The surface this antibody Fv covered on the bacterial septum site-determining protein MinC was a patch of strands, with exposed hydrophobic side chains and a rim of polar loops. All structures and binding effects below were inferred by computation, and none was measured.

Target: MENNEKLQSLIKIIKQKRSYNNIDNNICYAKSIIINYHIRSGQQIYAKYSDLIVVNNVSNGAELIADGNIHIYGYMRGKALSGANGDKNCQIFCSKLYAELISIAGEYLVKDEIDKQFIGQASRIFLKRNLITIKQLS

Starting Fv: VH: EVQLVQSGAEVKKPGSSVKVSCKASGGIFRLLSISWVRQAPGQGLEWMGVIIIIIGLINYAQKFQGRVTITADESTSTAYMELSSLRSEDTAVYYCARAFGFSQSKTYWGQGTLVTVSS VL: NFMLTQPHSVSESPGKTVTISCTRSSGSIRLGPVQWYQQRPGSAPTTVIYENDKRMSGVPDRFSGSIDSSSNSASLTISGLKTEDEADYYCQSFDRDLLVMVFGGGTKLTVL

H: and L: mark the binder's heavy and light chains, and unprefixed residues are MinC's. Numbering is sequential along each chain. The parent sequence means the best design so far.

## Round 1

H:G27F/H:F100D/H:F102Y replaced a glycine grazing Y108, the H:F100 ring on G106, and the H:F102 ring on Y46 and A84. The interface was predicted to become far weaker. No reliable pose emerged, but putting a carboxylate where a ring had packed may have been costly.

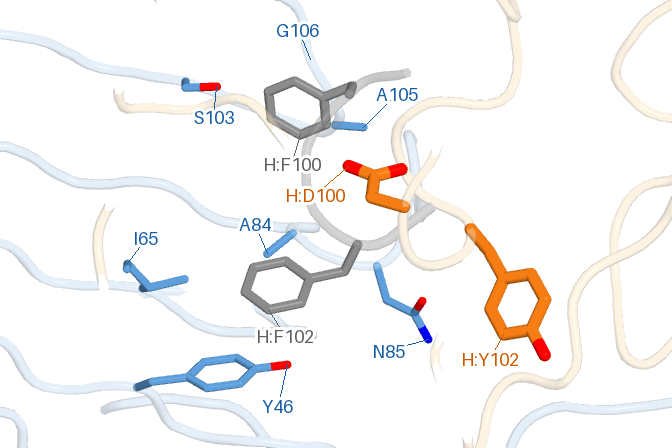
H:F102Y and H:F100D overlaid on the parent pose near Y46, A84 and G106, with old side chains gray, new ones orange and target residues blue. The close-ups each come from a single predicted structure, whose polar contacts are dashed; the text follows the consensus of the predictions, so the two can differ.

## Round 2

Before H:I28M/H:I54H/H:F102M, H:I28 lay on Y108, H:F102 on Y46 and A84, and H:I54 on I65 and L81, with its backbone hydrogen-bonded to Q44. In predicted binding, the variant badly underperformed the parent sequence. It could not be placed confidently; perhaps flexible methionines and a polar histidine fitted this hydrophobic patch poorly.

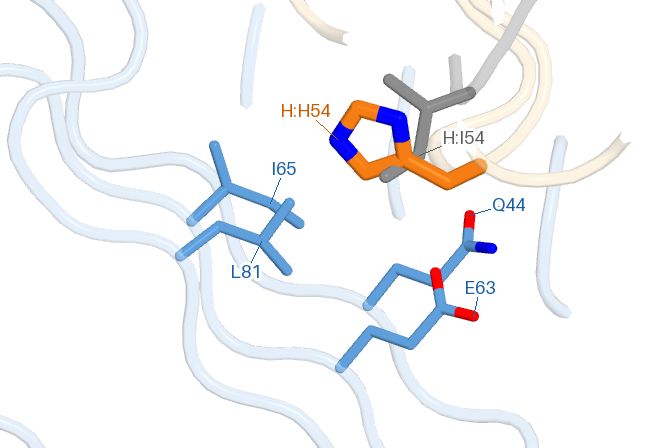
H:I54H beside Q44, E63, I65 and L81.

## Round 3

H:F102G/L:K54E/L:R96E removed the ring on Y46 and A84, a lysine grazing K88, and an arginine against I27 and N85, near R18. This made computed binding far weaker. No dependable pose resulted, though lost ring packing and a looser CDR-H3 were plausible causes, as were the charge reversals.

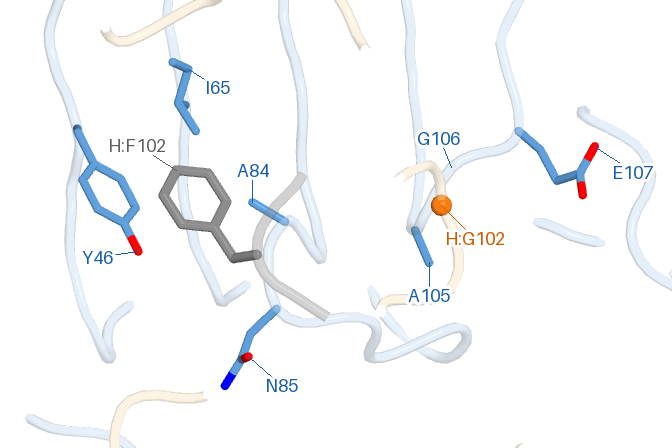
H:F102G overlaid on the parent pose near Y46 and A84.

## Round 4

H:G27I/H:I54L/L:L31I changed the glycine near Y108, the isoleucine on I65 and L81, and a leucine without a steady partner. Predicted affinity was compromised. H:L54 kept the same contacts and L:I31 reached Y20, but the pose shifted. L:R96 gained partners, while H:I55 left Y46 and L:E51 lost its salt bridge to K88. These mixed effects did not clearly explain the decline.

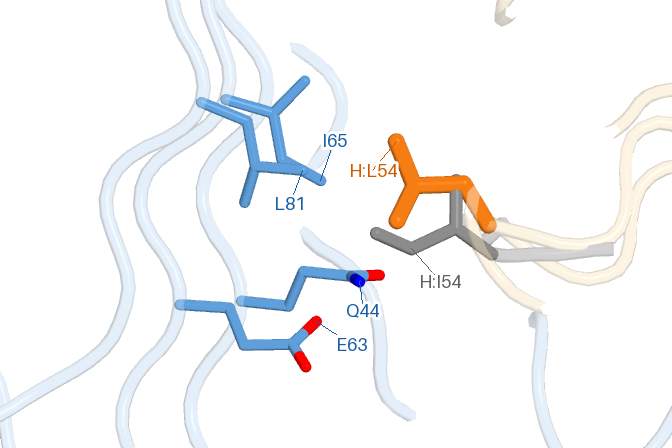
H:I54L among Q44, E63, I65 and L81.

## Round 5

H:G101L/H:K106L/L:P33Y changed residues that had no steady hold on MinC. Of the parent sequence and the variant, the better predicted binder was the variant, and all three changes were carried forward. In a shifted pose, H:L101 settled on L81 and A84, L:Y33 met N26 and I27, and H:L106 stayed unengaged. The added packing probably outweighed the salt bridges lost at K88 and R18.

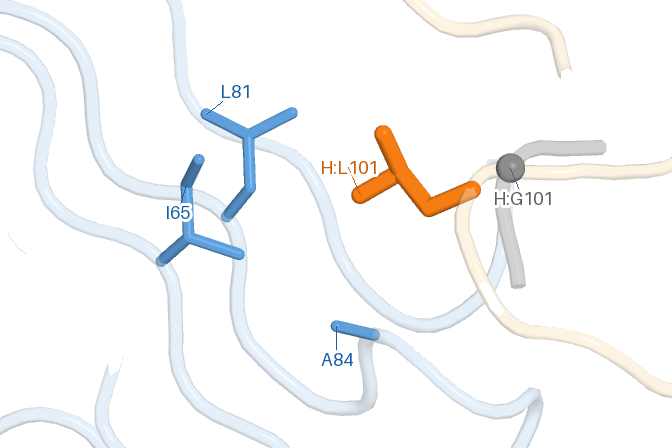
H:G101L beside I65, L81 and A84.

## Round 6

H:R30S/L:L31K/L:R96Y replaced the arginine paired with E63, a leucine brushing N26, and the arginine now lying on Y49 and paired with D67. Under these changes, the modelled interface became far weaker. The Fv sat differently, with L:Y96 on K6 and L10 and the other new residues only skimming MinC. The salt bridges may have helped set its orientation.

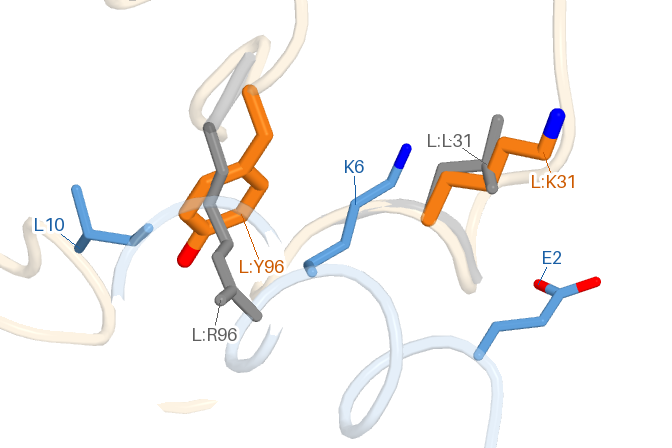
L:R96Y and L:L31K near E2, K6 and L10, with the parent overlaid on the new pose.

## Round 7

H:G27Y/H:F100T/L:R30S altered the glycine near Y108, the ring across A84, A105 and G106, and an arginine against N25. The variant fell far short of the parent sequence in predicted binding. In a different pose, H:T100 had no stable contact, while H:Y27 and L:S30 merely brushed Y108 and Y20. Threonine was probably too small to cover the surface those short target residues left open.

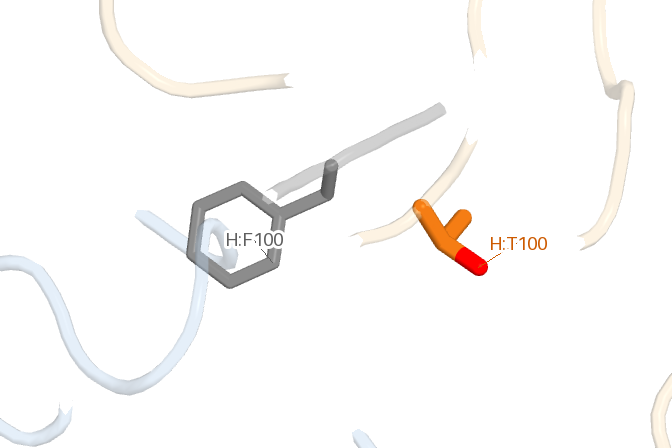
H:F100T, with the parent overlaid on the new pose and no target residue close enough to draw.

## Round 8

H:R30L/L:R30K/L:N52R changed the E63 salt-bridge partner, the arginine on N25, and an asparagine grazing N26. Together they made predicted binding much weaker. The placement was uncertain, but leucine cannot pair with a carboxylate, which may have contributed.

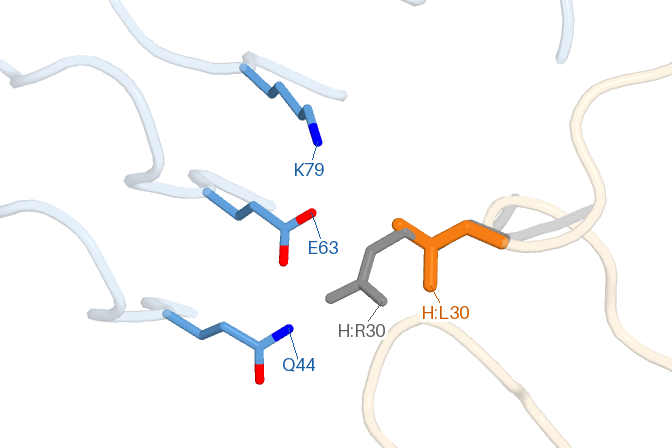
H:R30L overlaid on the parent pose near Q44, E63 and K79.

## Round 9

Before H:L31G/H:I54Y/L:Y33Q, H:L31 touched L81 and L101, H:I54 met Q44, E63, I65 and L81, and L:Y33 rested on N26 and I27. The computed verdict was a severely impaired binder. No convincing pose formed. Glycine may have left a gap over L81 while tyrosine crowded the neighbouring site.

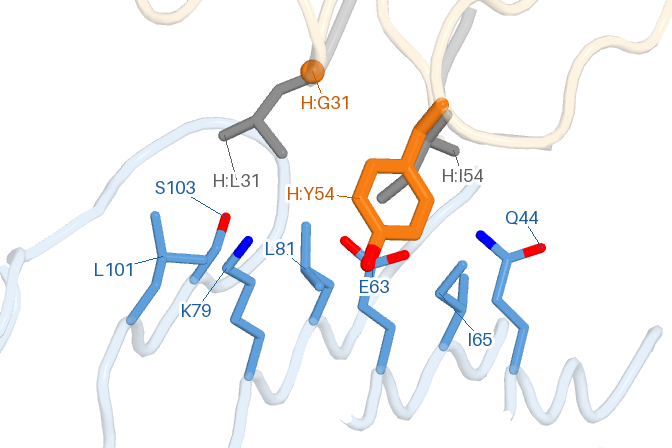
H:I54Y and H:L31G overlaid on the parent pose near I65, L81 and L101.

## Round 10

H:I55F/H:F100Y/L:M56P changed an isoleucine skimming Q44 and I65, the ring over A84, A105 and G106, and an unengaged methionine. Predicted affinity improved, making this the parent sequence. In a shifted pose, H:F55 pressed against Q44, Y46 and I65, while H:Y100 kept the ring's packing and hydrogen-bonded to S103. L:P56 had no steady partner, and L:D97 gained a salt bridge to K48. Both fuller packing and the added hydroxyl could have helped.

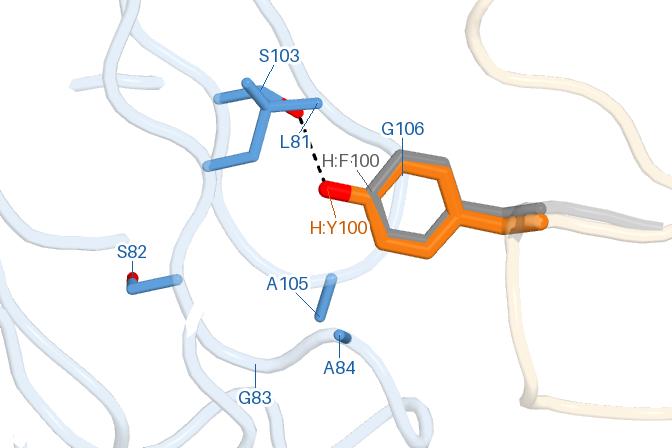
H:F100Y near A84, S103 and G106, with the parent overlaid on the new pose.

## Round 11

H:Y100L/H:F102M/L:D97Y replaced the tyrosine bonded to S103, the ring on Y46, and an aspartate engaging R18, K48 and Y49. Of the two designs, the parent sequence was by far the better predicted binder. The variant had no trustworthy pose, perhaps because it gave up flat aromatic packing and charge pairing at once.

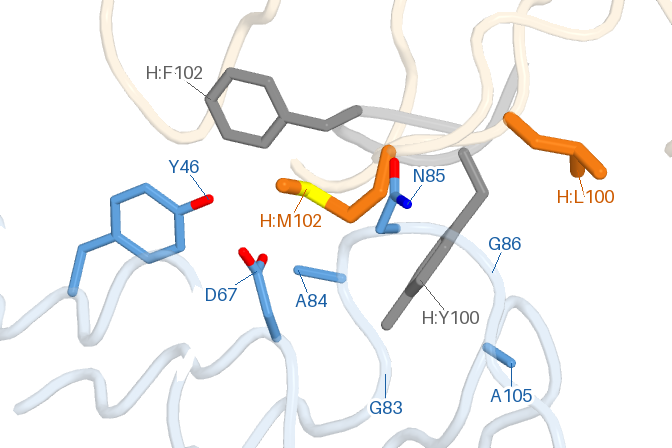
H:Y100L and H:F102M overlaid on the parent pose near Y46, A84 and A105.

## Round 12

H:I54N/H:L57R/L:R96Y changed the isoleucine on E63 and I65, a leucine grazing E2, and the arginine engaging Y46, Y49, D67 and N85. The interface was expected to become much weaker. Its geometry remained unresolved. Asparagine probably suited I65 poorly, and tyrosine could not replace the positive charge facing D67.

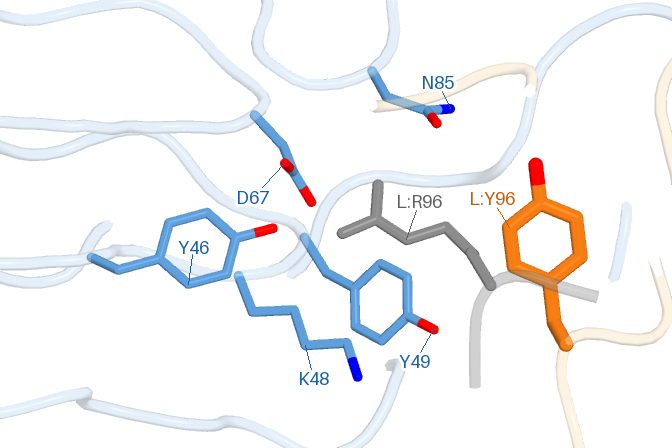
L:R96Y overlaid on the parent pose near Y46, Y49 and D67.

## Round 13

Before H:L57R/H:I58T/L:R30K, both heavy-chain residues brushed MinC's N-terminus and L:R30 lay against D24. The variant trailed far behind the parent sequence in computed binding. The Fv adopted another pose, with H:R57 and H:T58 unengaged and L:K30 just reaching D112. The modest original contacts did not explain so large a drop.

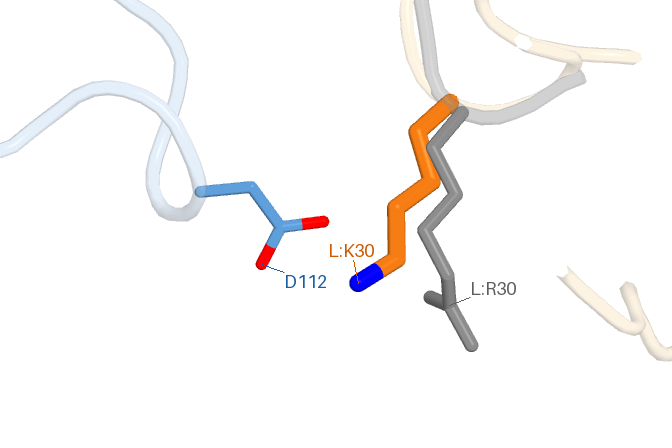
L:R30K near D112, with the parent overlaid on the new pose.

## Round 14

H:L31I/H:F55L/H:S103Q changed the leucine on L81 and L101, the ring on Q44, Y46 and I65, and a serine touching N85 and backbone-bonded to A84. The combination made predicted binding stronger and became the parent sequence. H:I31 spanned L81 and Y108, H:L55 met I11, Y46 and I65, and H:Q103 lay along N85 and G86. H:Y100 also gained a hydrogen bond to the S82 backbone, suggesting a closer overall fit.

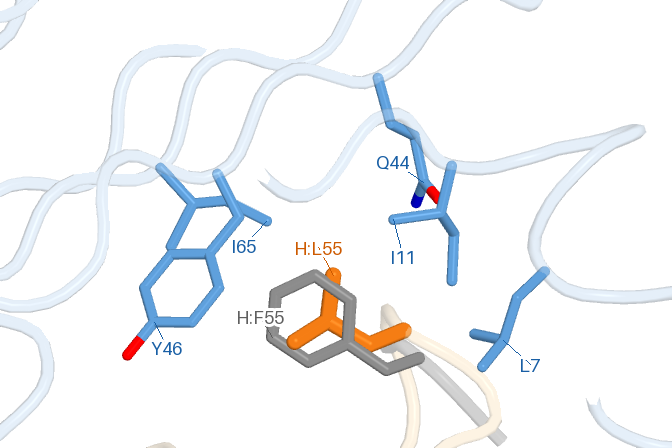
H:F55L among I11, Q44, Y46 and I65.

## Round 15

H:G56S/H:L101I/H:F102Y altered an unengaged glycine, the leucine on L81 and A84, and the ring on Y46 and A84. The predicted verdict was a roughly equivalent binder, so the parent sequence stayed. H:I101 kept its partners, and H:Y102 retained Y46 and the backbone bond to A84 while reaching K48 and N85, although H:L55 lost I65. This tolerance suggested that the other changes in round 1 had caused that decline.

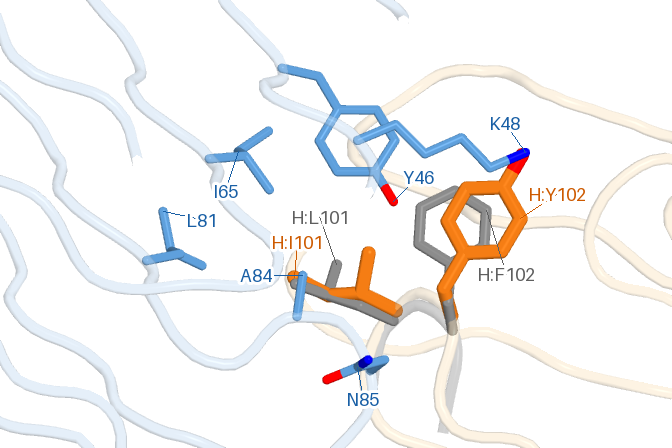
H:F102Y and H:L101I beside Y46, K48, L81 and A84.

## Round 16

H:L55Y/H:G56D/H:Q103N changed the leucine on I11, Y46 and I65, its unengaged neighbour, and the glutamine along N85 and G86. Predicted affinity was heavily compromised. H:N103 kept those partners and H:D56 found none, while H:Y55 met L10, Q44 and I65. The pose shifted, parting H:I54 from L81 and H:Y100 from S82. A hydroxyl or charge beside the hydrophobic patch may have been responsible.

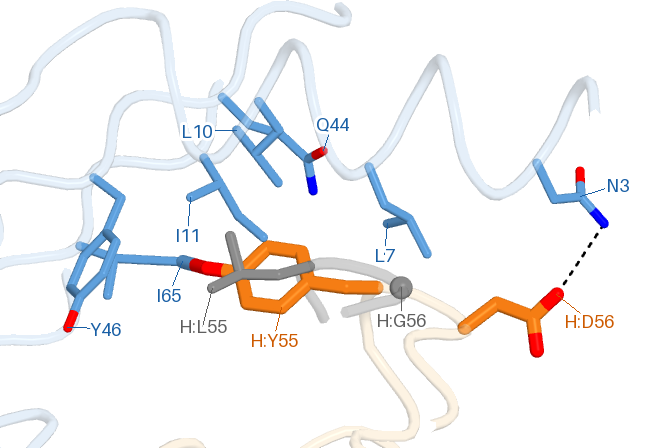
H:L55Y and H:G56D near L10, I11, Q44 and I65.

## Round 17

H:L55F/L:L31I/L:G32N changed that same heavy-chain leucine on I11, Y46 and I65, a leucine on Y20, and a glycine grazing N26. Neither design was clearly the better predicted binder, and the parent sequence was kept. H:F55 traded I11 for Q44, L:I31 touched I23, and L:N32 had no steady partner. Either leucine or phenylalanine apparently covered Y46 and I65 adequately.

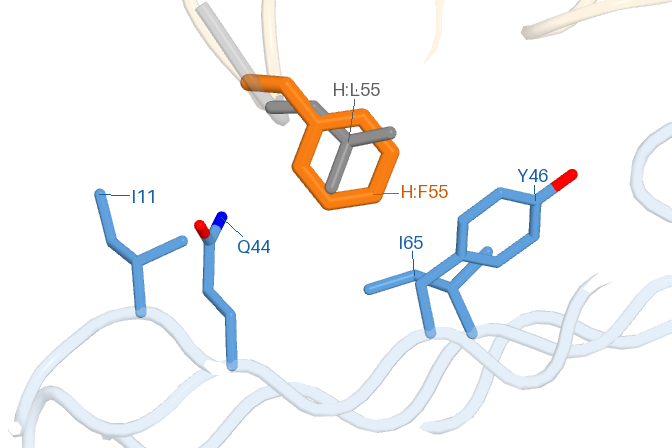
H:L55F among I11, Q44, Y46 and I65.

## The resulting design

The best design came from round 14 and was predicted to bind far better than the start. It carried H:L31I/H:I55L/H:F100Y/H:G101L/H:S103Q/H:K106L/L:P33Y/L:M56P.

Final Fv: VH: EVQLVQSGAEVKKPGSSVKVSCKASGGIFRILSISWVRQAPGQGLEWMGVIIIILGLINYAQKFQGRVTITADESTSTAYMELSSLRSEDTAVYYCARAYLFQQSLTYWGQGTLVTVSS VL: NFMLTQPHSVSESPGKTVTISCTRSSGSIRLGYVQWYQQRPGSAPTTVIYENDKRPSGVPDRFSGSIDSSSNSASLTISGLKTEDEADYYCQSFDRDLLVMVFGGGTKLTVL

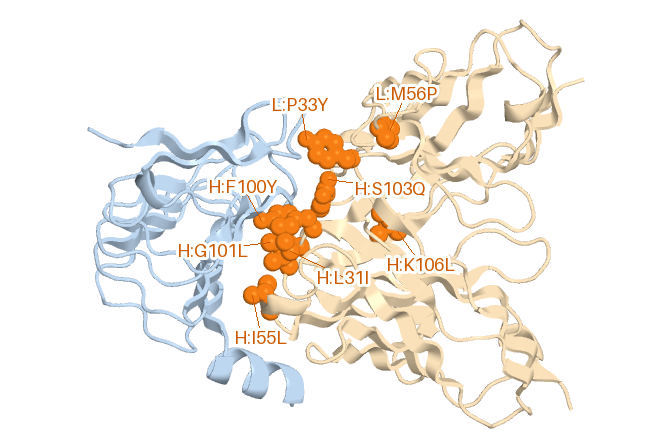
The final complex, with MinC pale blue, the Fv pale orange and side chains that differ from the start as orange spheres.

Because changes came in groups, preferences at single positions remained inferences. The predictions favored aliphatic side chains at H:31, H:54 and H:101 around L81, with isoleucine retained at H:54, and leucine or phenylalanine at H:55 over Y46 and I65. In CDR-H3 they favored aromatic rings: tyrosine at H:100, covering A84, A105 and G106 and bonding to S82 and S103, and phenylalanine or tyrosine at H:102 against Y46. At the rim, they favored arginines at H:30 and L:96 facing E63 and D67, supported by H:Q103 on N85, L:Y33 on N26 and L:D97 bonded to Y49.

They disfavored combinations that stripped the CDR-H3 rings, removed those arginines, put polar or bulky residues at H:54, or placed tyrosine and aspartate together at H:55 and H:56.